Client: The target is a DUF4442 domain-containing protein from Legionellales: MIGFCTPTLIDISRAHCEVMLPLNERTQNHLACLYFGALSVGADITGGFLAMMTIEQSQQPIELLFKDFTADFKRRANGDTHFTCHDGEHIQSMIQNTLKTGNRVNHPLSITAHVPTLSEKPVAQFTLTLSLKYRPIIDS

The starting design is a 64-residue minibinder: RLEELEEEFRRAKEEGDARRMASVLAELLEELEDSDDEEAFRAVAQDFFQYFLVVLAKSGYFSN

Computed backbone of the complex, before any changes:
């Protein structure tokens, strides 16, 4: 359950989204670090919320899904972990492309995780391939 | 203007209309990009984020 991780929205704009997952008994592994599944949930929420907000800003019927997911775990997440996605402008360009062409558009979103109480260096890097398709509603 | 958007968000939330909630929040973001009403925007953003988490948990929002 996503509520299991207790995600907190830190910031949202047209350009970026930042979400925090706390390190606690529910989210930690046996080494007192955020476990792999919690890190994956954090990435999904961060990229997903930014993408959905950007699509709704367009006021167009656009289908959203993630085609694939890759992760590079660099360091132990031994604190409250912050996830940032700065791909708002890329998502806006994808929207314009699928509106103009009617074709499905795919583009990787980059989500970076770090523990600001410990280091500015990332603990993980994620790539979520966003897939958007304009699905016009034909009224007559 | 801003009061109309906040009321529209409240109505959309009562109706469970996630698409309209997100649309209103997106308009608020455009209106409140400056700092004047940043607190109001952040309150609405937090409300929608919590609603988004509920929808995601129920529907597998990011799964195909």
């Amino acid at each position: 359950m996503i509520g299991f991780c207790t995600p907190t929205l830190i910031d949202i704009s047209r350009a970026h989204c930042e979400v925090m997952l706390p390190l606690n008994e529910r989210t930690q592994n046996h080494l007192a670090c955020l476990y792999f599944g919690a890190l994956s949930v954090g990435a999904d929420i961060t990229g997903g919320f930014l993408a959905m907000m950007t699509i709704e800003q367009s006021q167009q019927p656009i289908e959203l899904l993630f085609k694939d997911f890759t992760a590079d775990f660099k360091r132990r997440a031994n604190g409250d972990t912050h996830f940032t996605c700065h791909d708002g402008e890329h998502i806006q360009s994808m929207i314009q492309n699928t509106l103009k062409t009617g074709n499905r558009v795919n583009h990787p979103l980059s989500i970076t995780a770090h523990v600001p109480t410990l280091s500015e260096k990332p603990v993980a890097q994620f790539t979520l391939t966003l897939s958007l398709k304009y699905r016009p509603i034909i009224d007559s | 203007r801003l009061e109309e958007l906040e009321e529209e968000f409240r109505r959309a939330k009562e109706e469970g209309d996630a698409r309209r909630m997100a649309s209103v929040l997106a308009e608020l973001l455009e209106e409140l990009e400056d700092s004047d009403d940043e607190e109001a925007f952040r309150a609405v953003a937090q409300d929608f984020f919590q609603y988004f988490l509920v929808v995601l948990a129920k529907s597998g929002y990011f799964s195909n």

What is the site like?

Consultant: The target offers a hydrophobic patch, including Ile45, Phe49, Met52 and Met53 on a helix and Leu9, Ile12 and Val19 on strands. Its polar residues include Asp11, Arg14, Glu56, Gln57 and Gln59. All structures and binding effects here are computational predictions, not measurements.

Client: Is the binder's E30Y/F49Y variant predicted to bind more strongly?

Consultant: No, it appears comparable, so the parent sequence stays. Binder Tyr49 keeps the old ring's packing and adds a hydrogen bond to the target's Pro7 backbone, while position 30 shifts from target Gln57 to Gln59, with no evident net benefit.

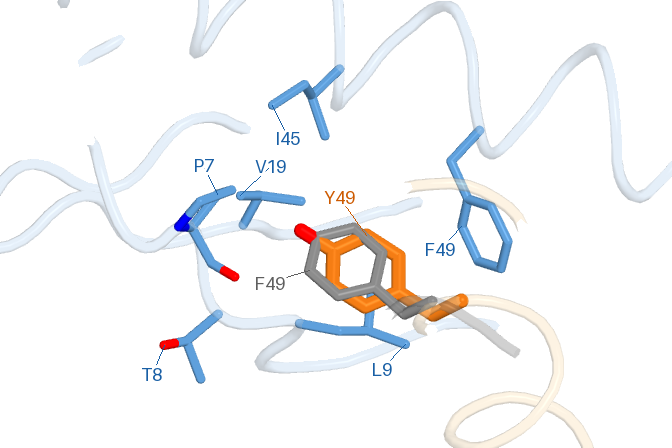
F49Y, with the old side chain gray, the new one orange, and target residues including Pro7, Leu9 and Ile45 blue. Only one of the repeated predictions is pictured each time, with dashes for its possible hydrogen bonds; a bond that most other predictions lack is treated as absent in the text.

Client: Is the A26G/F41W candidate a weaker or stronger partner?

Consultant: Far stronger, the predictions say, and it becomes the parent sequence. Binder Phe41 rests against target Ile12; the larger Trp41 also reaches Ser13 and Met53. Gly26 gives up alanine's packing against target Gln57, while binder Leu29 gains Met53 and Gln57. A broader ring and a closer-fitting helix could both help, though neither swap is isolated.

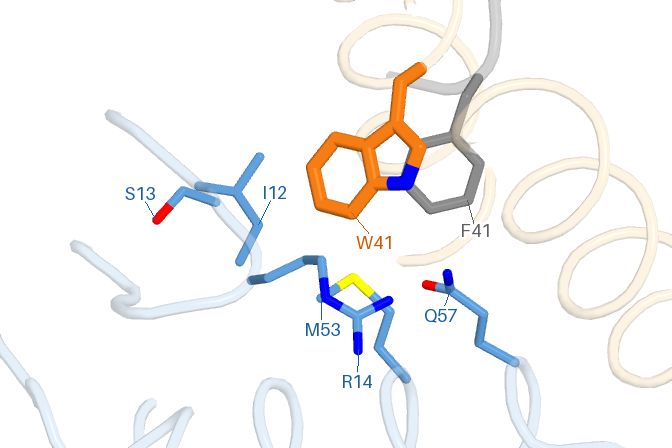
F41W near target Ile12, Ser13 and Met53, with the old binder laid onto the new pose.

Client: Suppose I introduce A22G/F49L. What happens to binding?

Consultant: Predicted binding drops sharply. In the parent sequence, Ala22 touches target Glu56, and Phe49 fills a pocket lined by target Pro7, Thr8, Leu9, Val19, Ile45 and the target's own Phe49. This candidate cannot be placed reliably, but leucine may underfill the pocket, and glycine may loosen its helix.

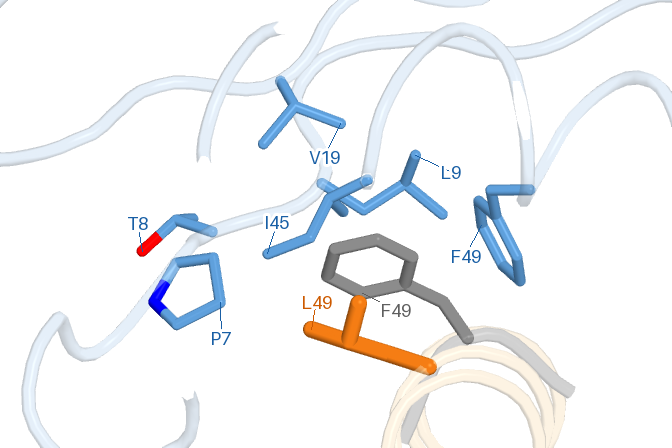
F49L beside target Pro7, Leu9, Val19 and Phe49.

Client: Is binding impaired by E33K/L56M?

Consultant: Yes, it is predicted to be impaired. Binder Glu33 forms a salt bridge with target Arg14 and a hydrogen bond to Gln57; Lys33 hardly reaches either. Met56 keeps target Ile2 and adds Ile45, so the charge reversal near arginine is the likelier cause.

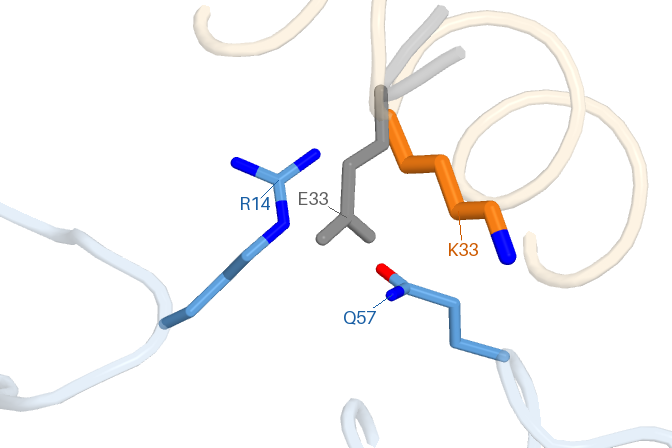
E33K with target Arg14 and Gln57.

Client: Is binding preserved, improved or reduced following E30H/W41S?

Consultant: Greatly reduced, as modelled. Binder Ser41 loses tryptophan's hold on target Ile12, Ser13 and Met53, whereas His30, like the glutamate before it, hydrogen-bonds to target Gln57, here through that residue's backbone. Removing the large ring probably matters most.

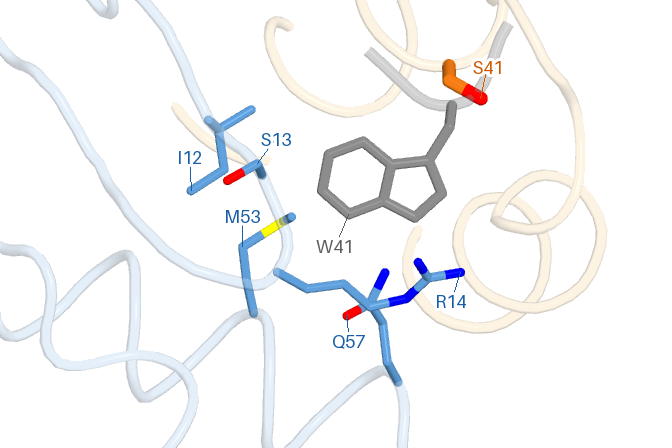
W41S alongside target Ile12, Ser13 and Met53.

Client: True or false: Y51F/F52Y would cost the binder some of its binding.

Consultant: False; the predicted gain is large, and both swaps join the parent sequence. Binder Tyr52 lies against target Ile45, Gly48, Phe49 and Met52, just as phenylalanine does, and position 51 makes no lasting contact either way. One ring loses a hydroxyl and its neighbour gains one, but the contacts don't explain the improvement.

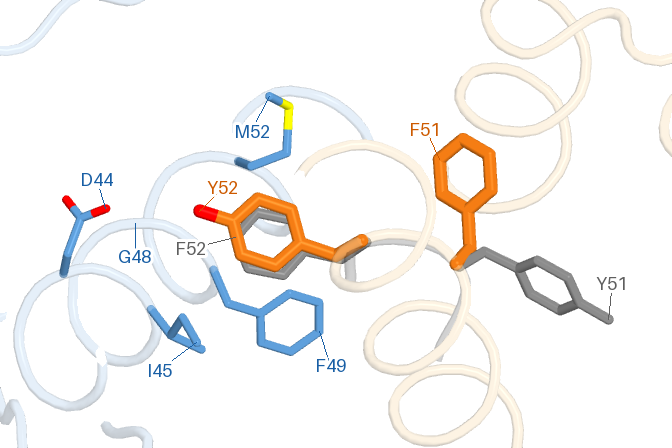
F52Y and Y51F with target Asp44, Ile45, Gly48, Phe49 and Met52.

Client: Is the S23T/R42K candidate predicted to bind more strongly?

Consultant: No, it appears comparable. Binder Lys42 retains arginine's salt bridge to target Asp11 and hydrogen bond to the Ile12 backbone, suggesting either positive side chain serves. Position 23 only grazes the target before and after.

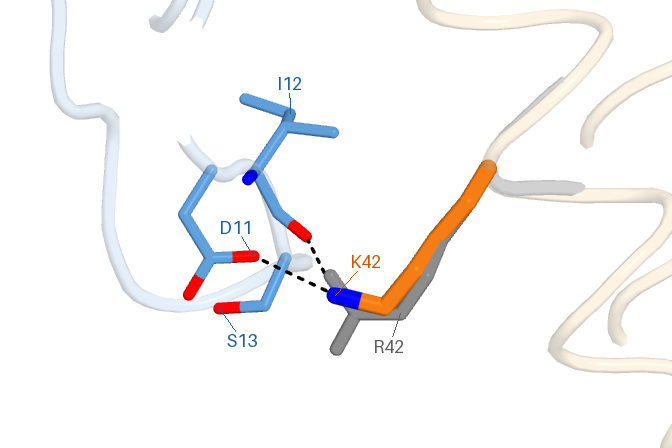
R42K near target Asp11, Ile12 and Ser13.

Client: Does S23T/E27Q make a weaker or stronger partner?

Consultant: Apparently neither, going by the prediction. Binder Thr23 just brushes target Glu56, and Gln27 leans on target Gln59 as glutamate does, so that contact seems not to need a charge. Neither this candidate nor the previous one is carried forward.

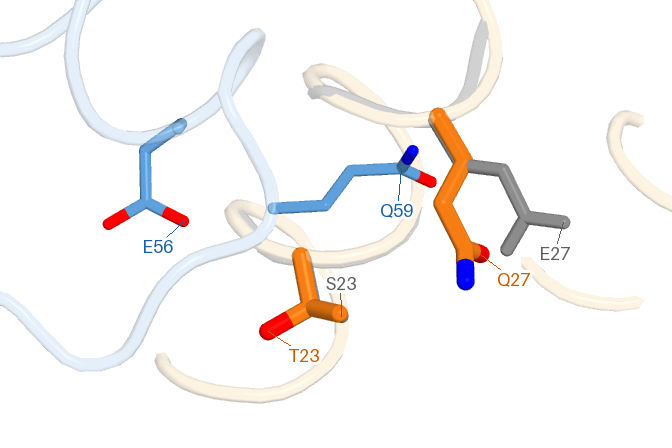
E27Q and S23T with target Glu56 and Gln59.

Client: What happens to binding if I introduce L29A/E33D?

Consultant: It is expected to fall steeply. The parent sequence sets Leu29 against target Met53 and Gln57, while its Glu33 reaches Arg14 and Gln57. No dependable arrangement emerges for the candidate. Both swaps shorten side chains, plausibly leaving those partners out of reach even though the negative charge remains.

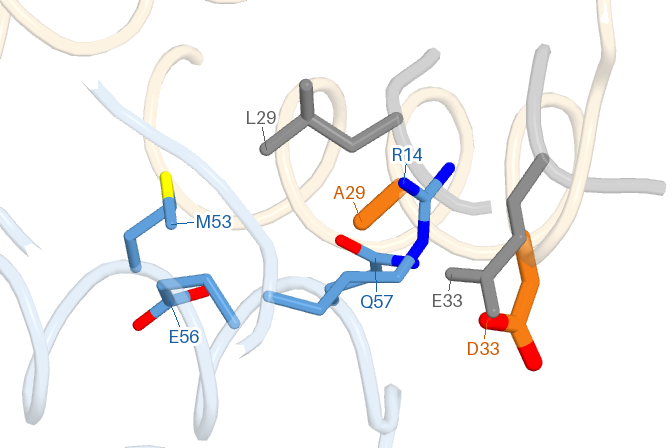
E33D and L29A laid onto the earlier design's pose, near target Arg14, Met53 and Gln57.

Client: Is binding impaired by E27Q/F49W?

Consultant: Yes, computed binding is weaker. Binder Gln27 still meets target Gln59, and Trp49 touches the same pocket residues as phenylalanine, but binder Leu53 loses target Ile45. Since E27Q is tolerated alongside S23T, I suspect the bulkier ring disturbs nearby packing.

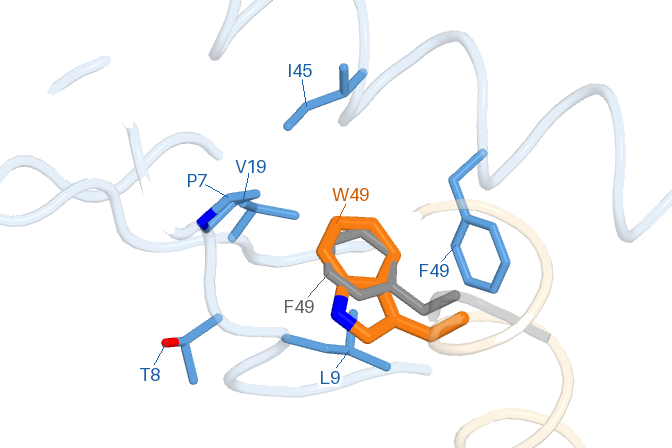
F49W among target Pro7, Leu9, Val19 and Ile45.

Client: Following R42W/F49M, is binding preserved, improved or reduced?

Consultant: Heavily reduced, by prediction, and the binder's placement becomes uncertain. Its Trp42 cannot reproduce arginine's salt bridge to target Asp11, and flexible Met49 lacks the flat ring that fits beside target Leu9 and Val19. Either could be responsible.

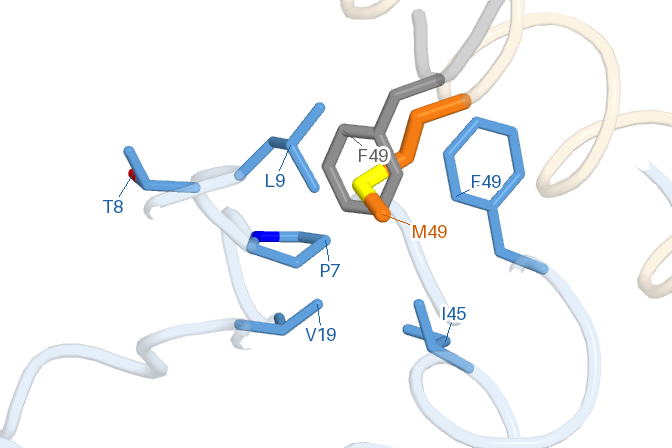
F49M with target Leu9, Val19, Ile45 and Phe49.

Client: True or false: E38R/Y61K would cost some binding.

Consultant: True, a loss is predicted. Neither binder position contacts the target consistently, before or after. Elsewhere, binder Trp41 loses a hydrogen bond to target Gln57, while binder Glu30 gains a salt bridge with Arg14. The effect may be indirect; the contacts give no clear cause.

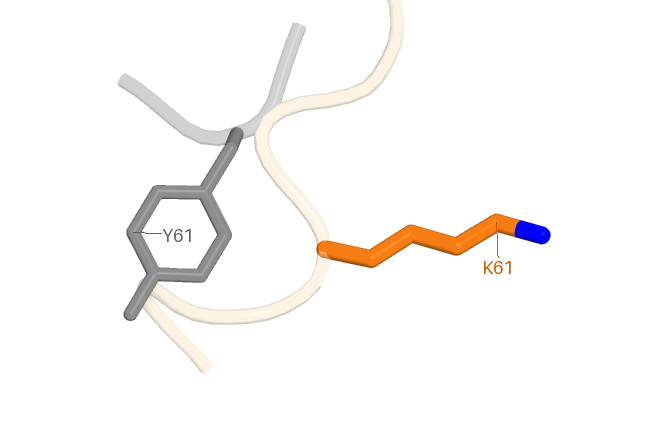
Y61K, with the old binder laid onto the new pose and no target residue close enough to draw.

Client: Is the Q46R/Y61F candidate predicted to bind more strongly?

Consultant: No, about equally, so the parent sequence stands. Binder Arg46 keeps glutamine's packing and backbone hydrogen bond at target Leu9 and also bonds to the Ile10 backbone. Phe61 still has no settled partner. An added hydrogen bond need not pay, perhaps because it replaces one to water.

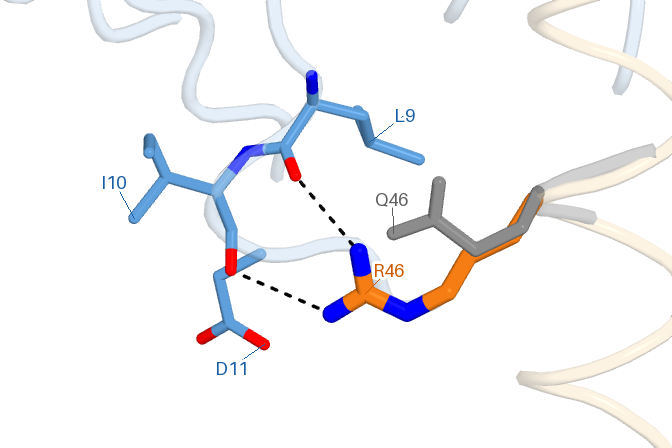
Q46R beside target Leu9, Ile10 and Asp11.

Client: Is the F49I/Y61S candidate a weaker or stronger partner?

Consultant: Much weaker, it appears from the modelling, with no trustworthy bound structure. Branched isoleucine may fit poorly where binder Phe49 meets target Leu9 and Val19. However, the unfavorable E38R/Y61K candidate also removes the ring at binder position 61, so Y61S may contribute.

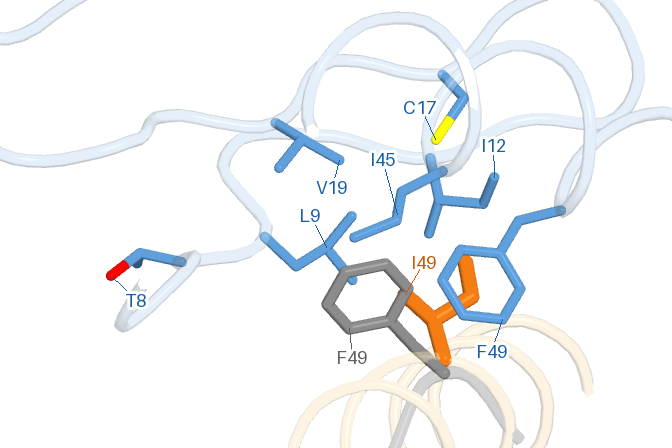
F49I near target Leu9, Ile12, Cys17 and Val19.

Client: Say I introduce A22P/W41Y. What happens to binding?

Consultant: A large decrease is predicted. Binder Tyr41 keeps target Met53 and the hydrogen bond to Gln57, but loses tryptophan's packing against Ile12, Ser13 and Arg14. Pro22 retains little of alanine's contact with target Glu56 and may also distort its helix.

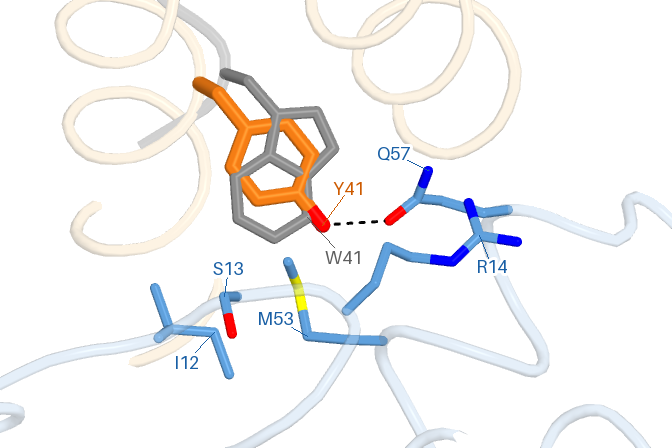
W41Y with target Ile12, Ser13, Arg14, Met53 and Gln57.

Client: Is binding impaired by F48W/Y52L?

Consultant: Yes, severely, according to the prediction. Binder Phe48 and Tyr52 together cover the target helix around Gly48, Phe49, Met52 and Met53. The candidate's position is too uncertain to read contacts from, but tryptophan may crowd that surface, and leucine may cover it less well than a ring.

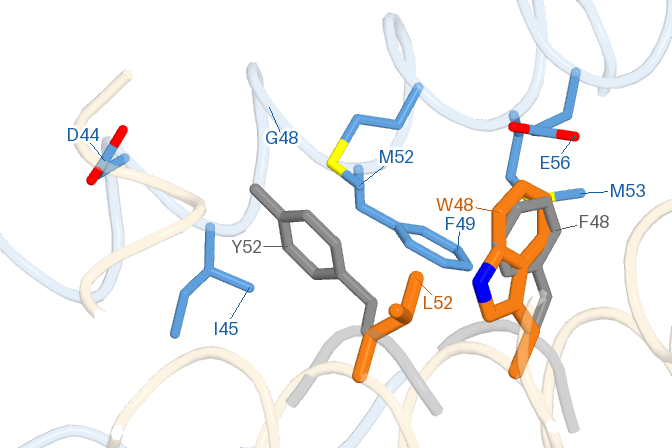
F48W and Y52L near target Gly48, Phe49, Met52 and Met53.

Client: Which design comes out best overall?

Consultant: A26G/F41W/Y51F/F52Y, predicted to bind far better than the start, with a confidently modelled interface: RLEELEEEFRRAKEEGDARRMASVLGELLEELEDSDDEEAWRAVAQDFFQFYLVVLAKSGYFSN

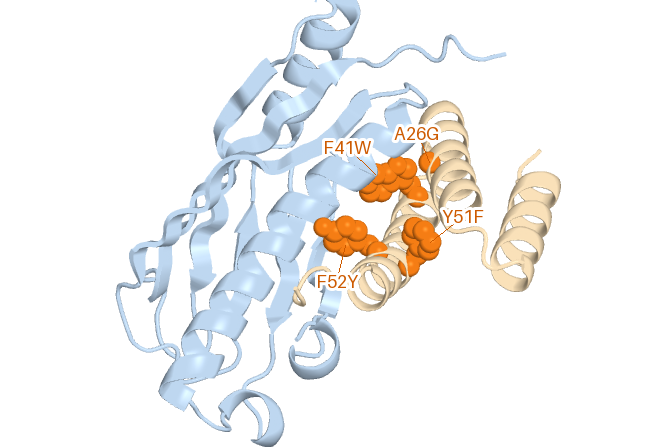
The final complex, with the target pale blue, the binder pale orange, and side chains that differ from the start as orange spheres.

Client: So what does this target want from a binder?

Consultant: The predictions favor an aromatic face on the binder's third helix. Trp41 spans target Ile12 and Met53, Phe48 and Tyr52 cover the target helix, and phenylalanine or tyrosine at 49 fills the pocket by target Leu9. Binder Leu29, Leu53 and Leu56 extend the hydrophobic packing. Gly26 and Phe51 accompany the gains, though their separate contributions are unknown.

Around that core, they favor binder Glu33 opposite target Arg14, arginine or lysine at 42 opposite Asp11, and a hydrogen-bond donor at 46 for the Leu9 backbone. Binder positions 23 and 27 tolerate conservative swaps.

Bearing in mind that every swap comes paired with another, the predictions argue against shrinking binder residues 29 or 41, shortening Glu33 or reversing its charge, placing tryptophan at 48 or 49, and removing the rings at 49, 52 or possibly 61. Glycine and proline at 22 also warrant caution.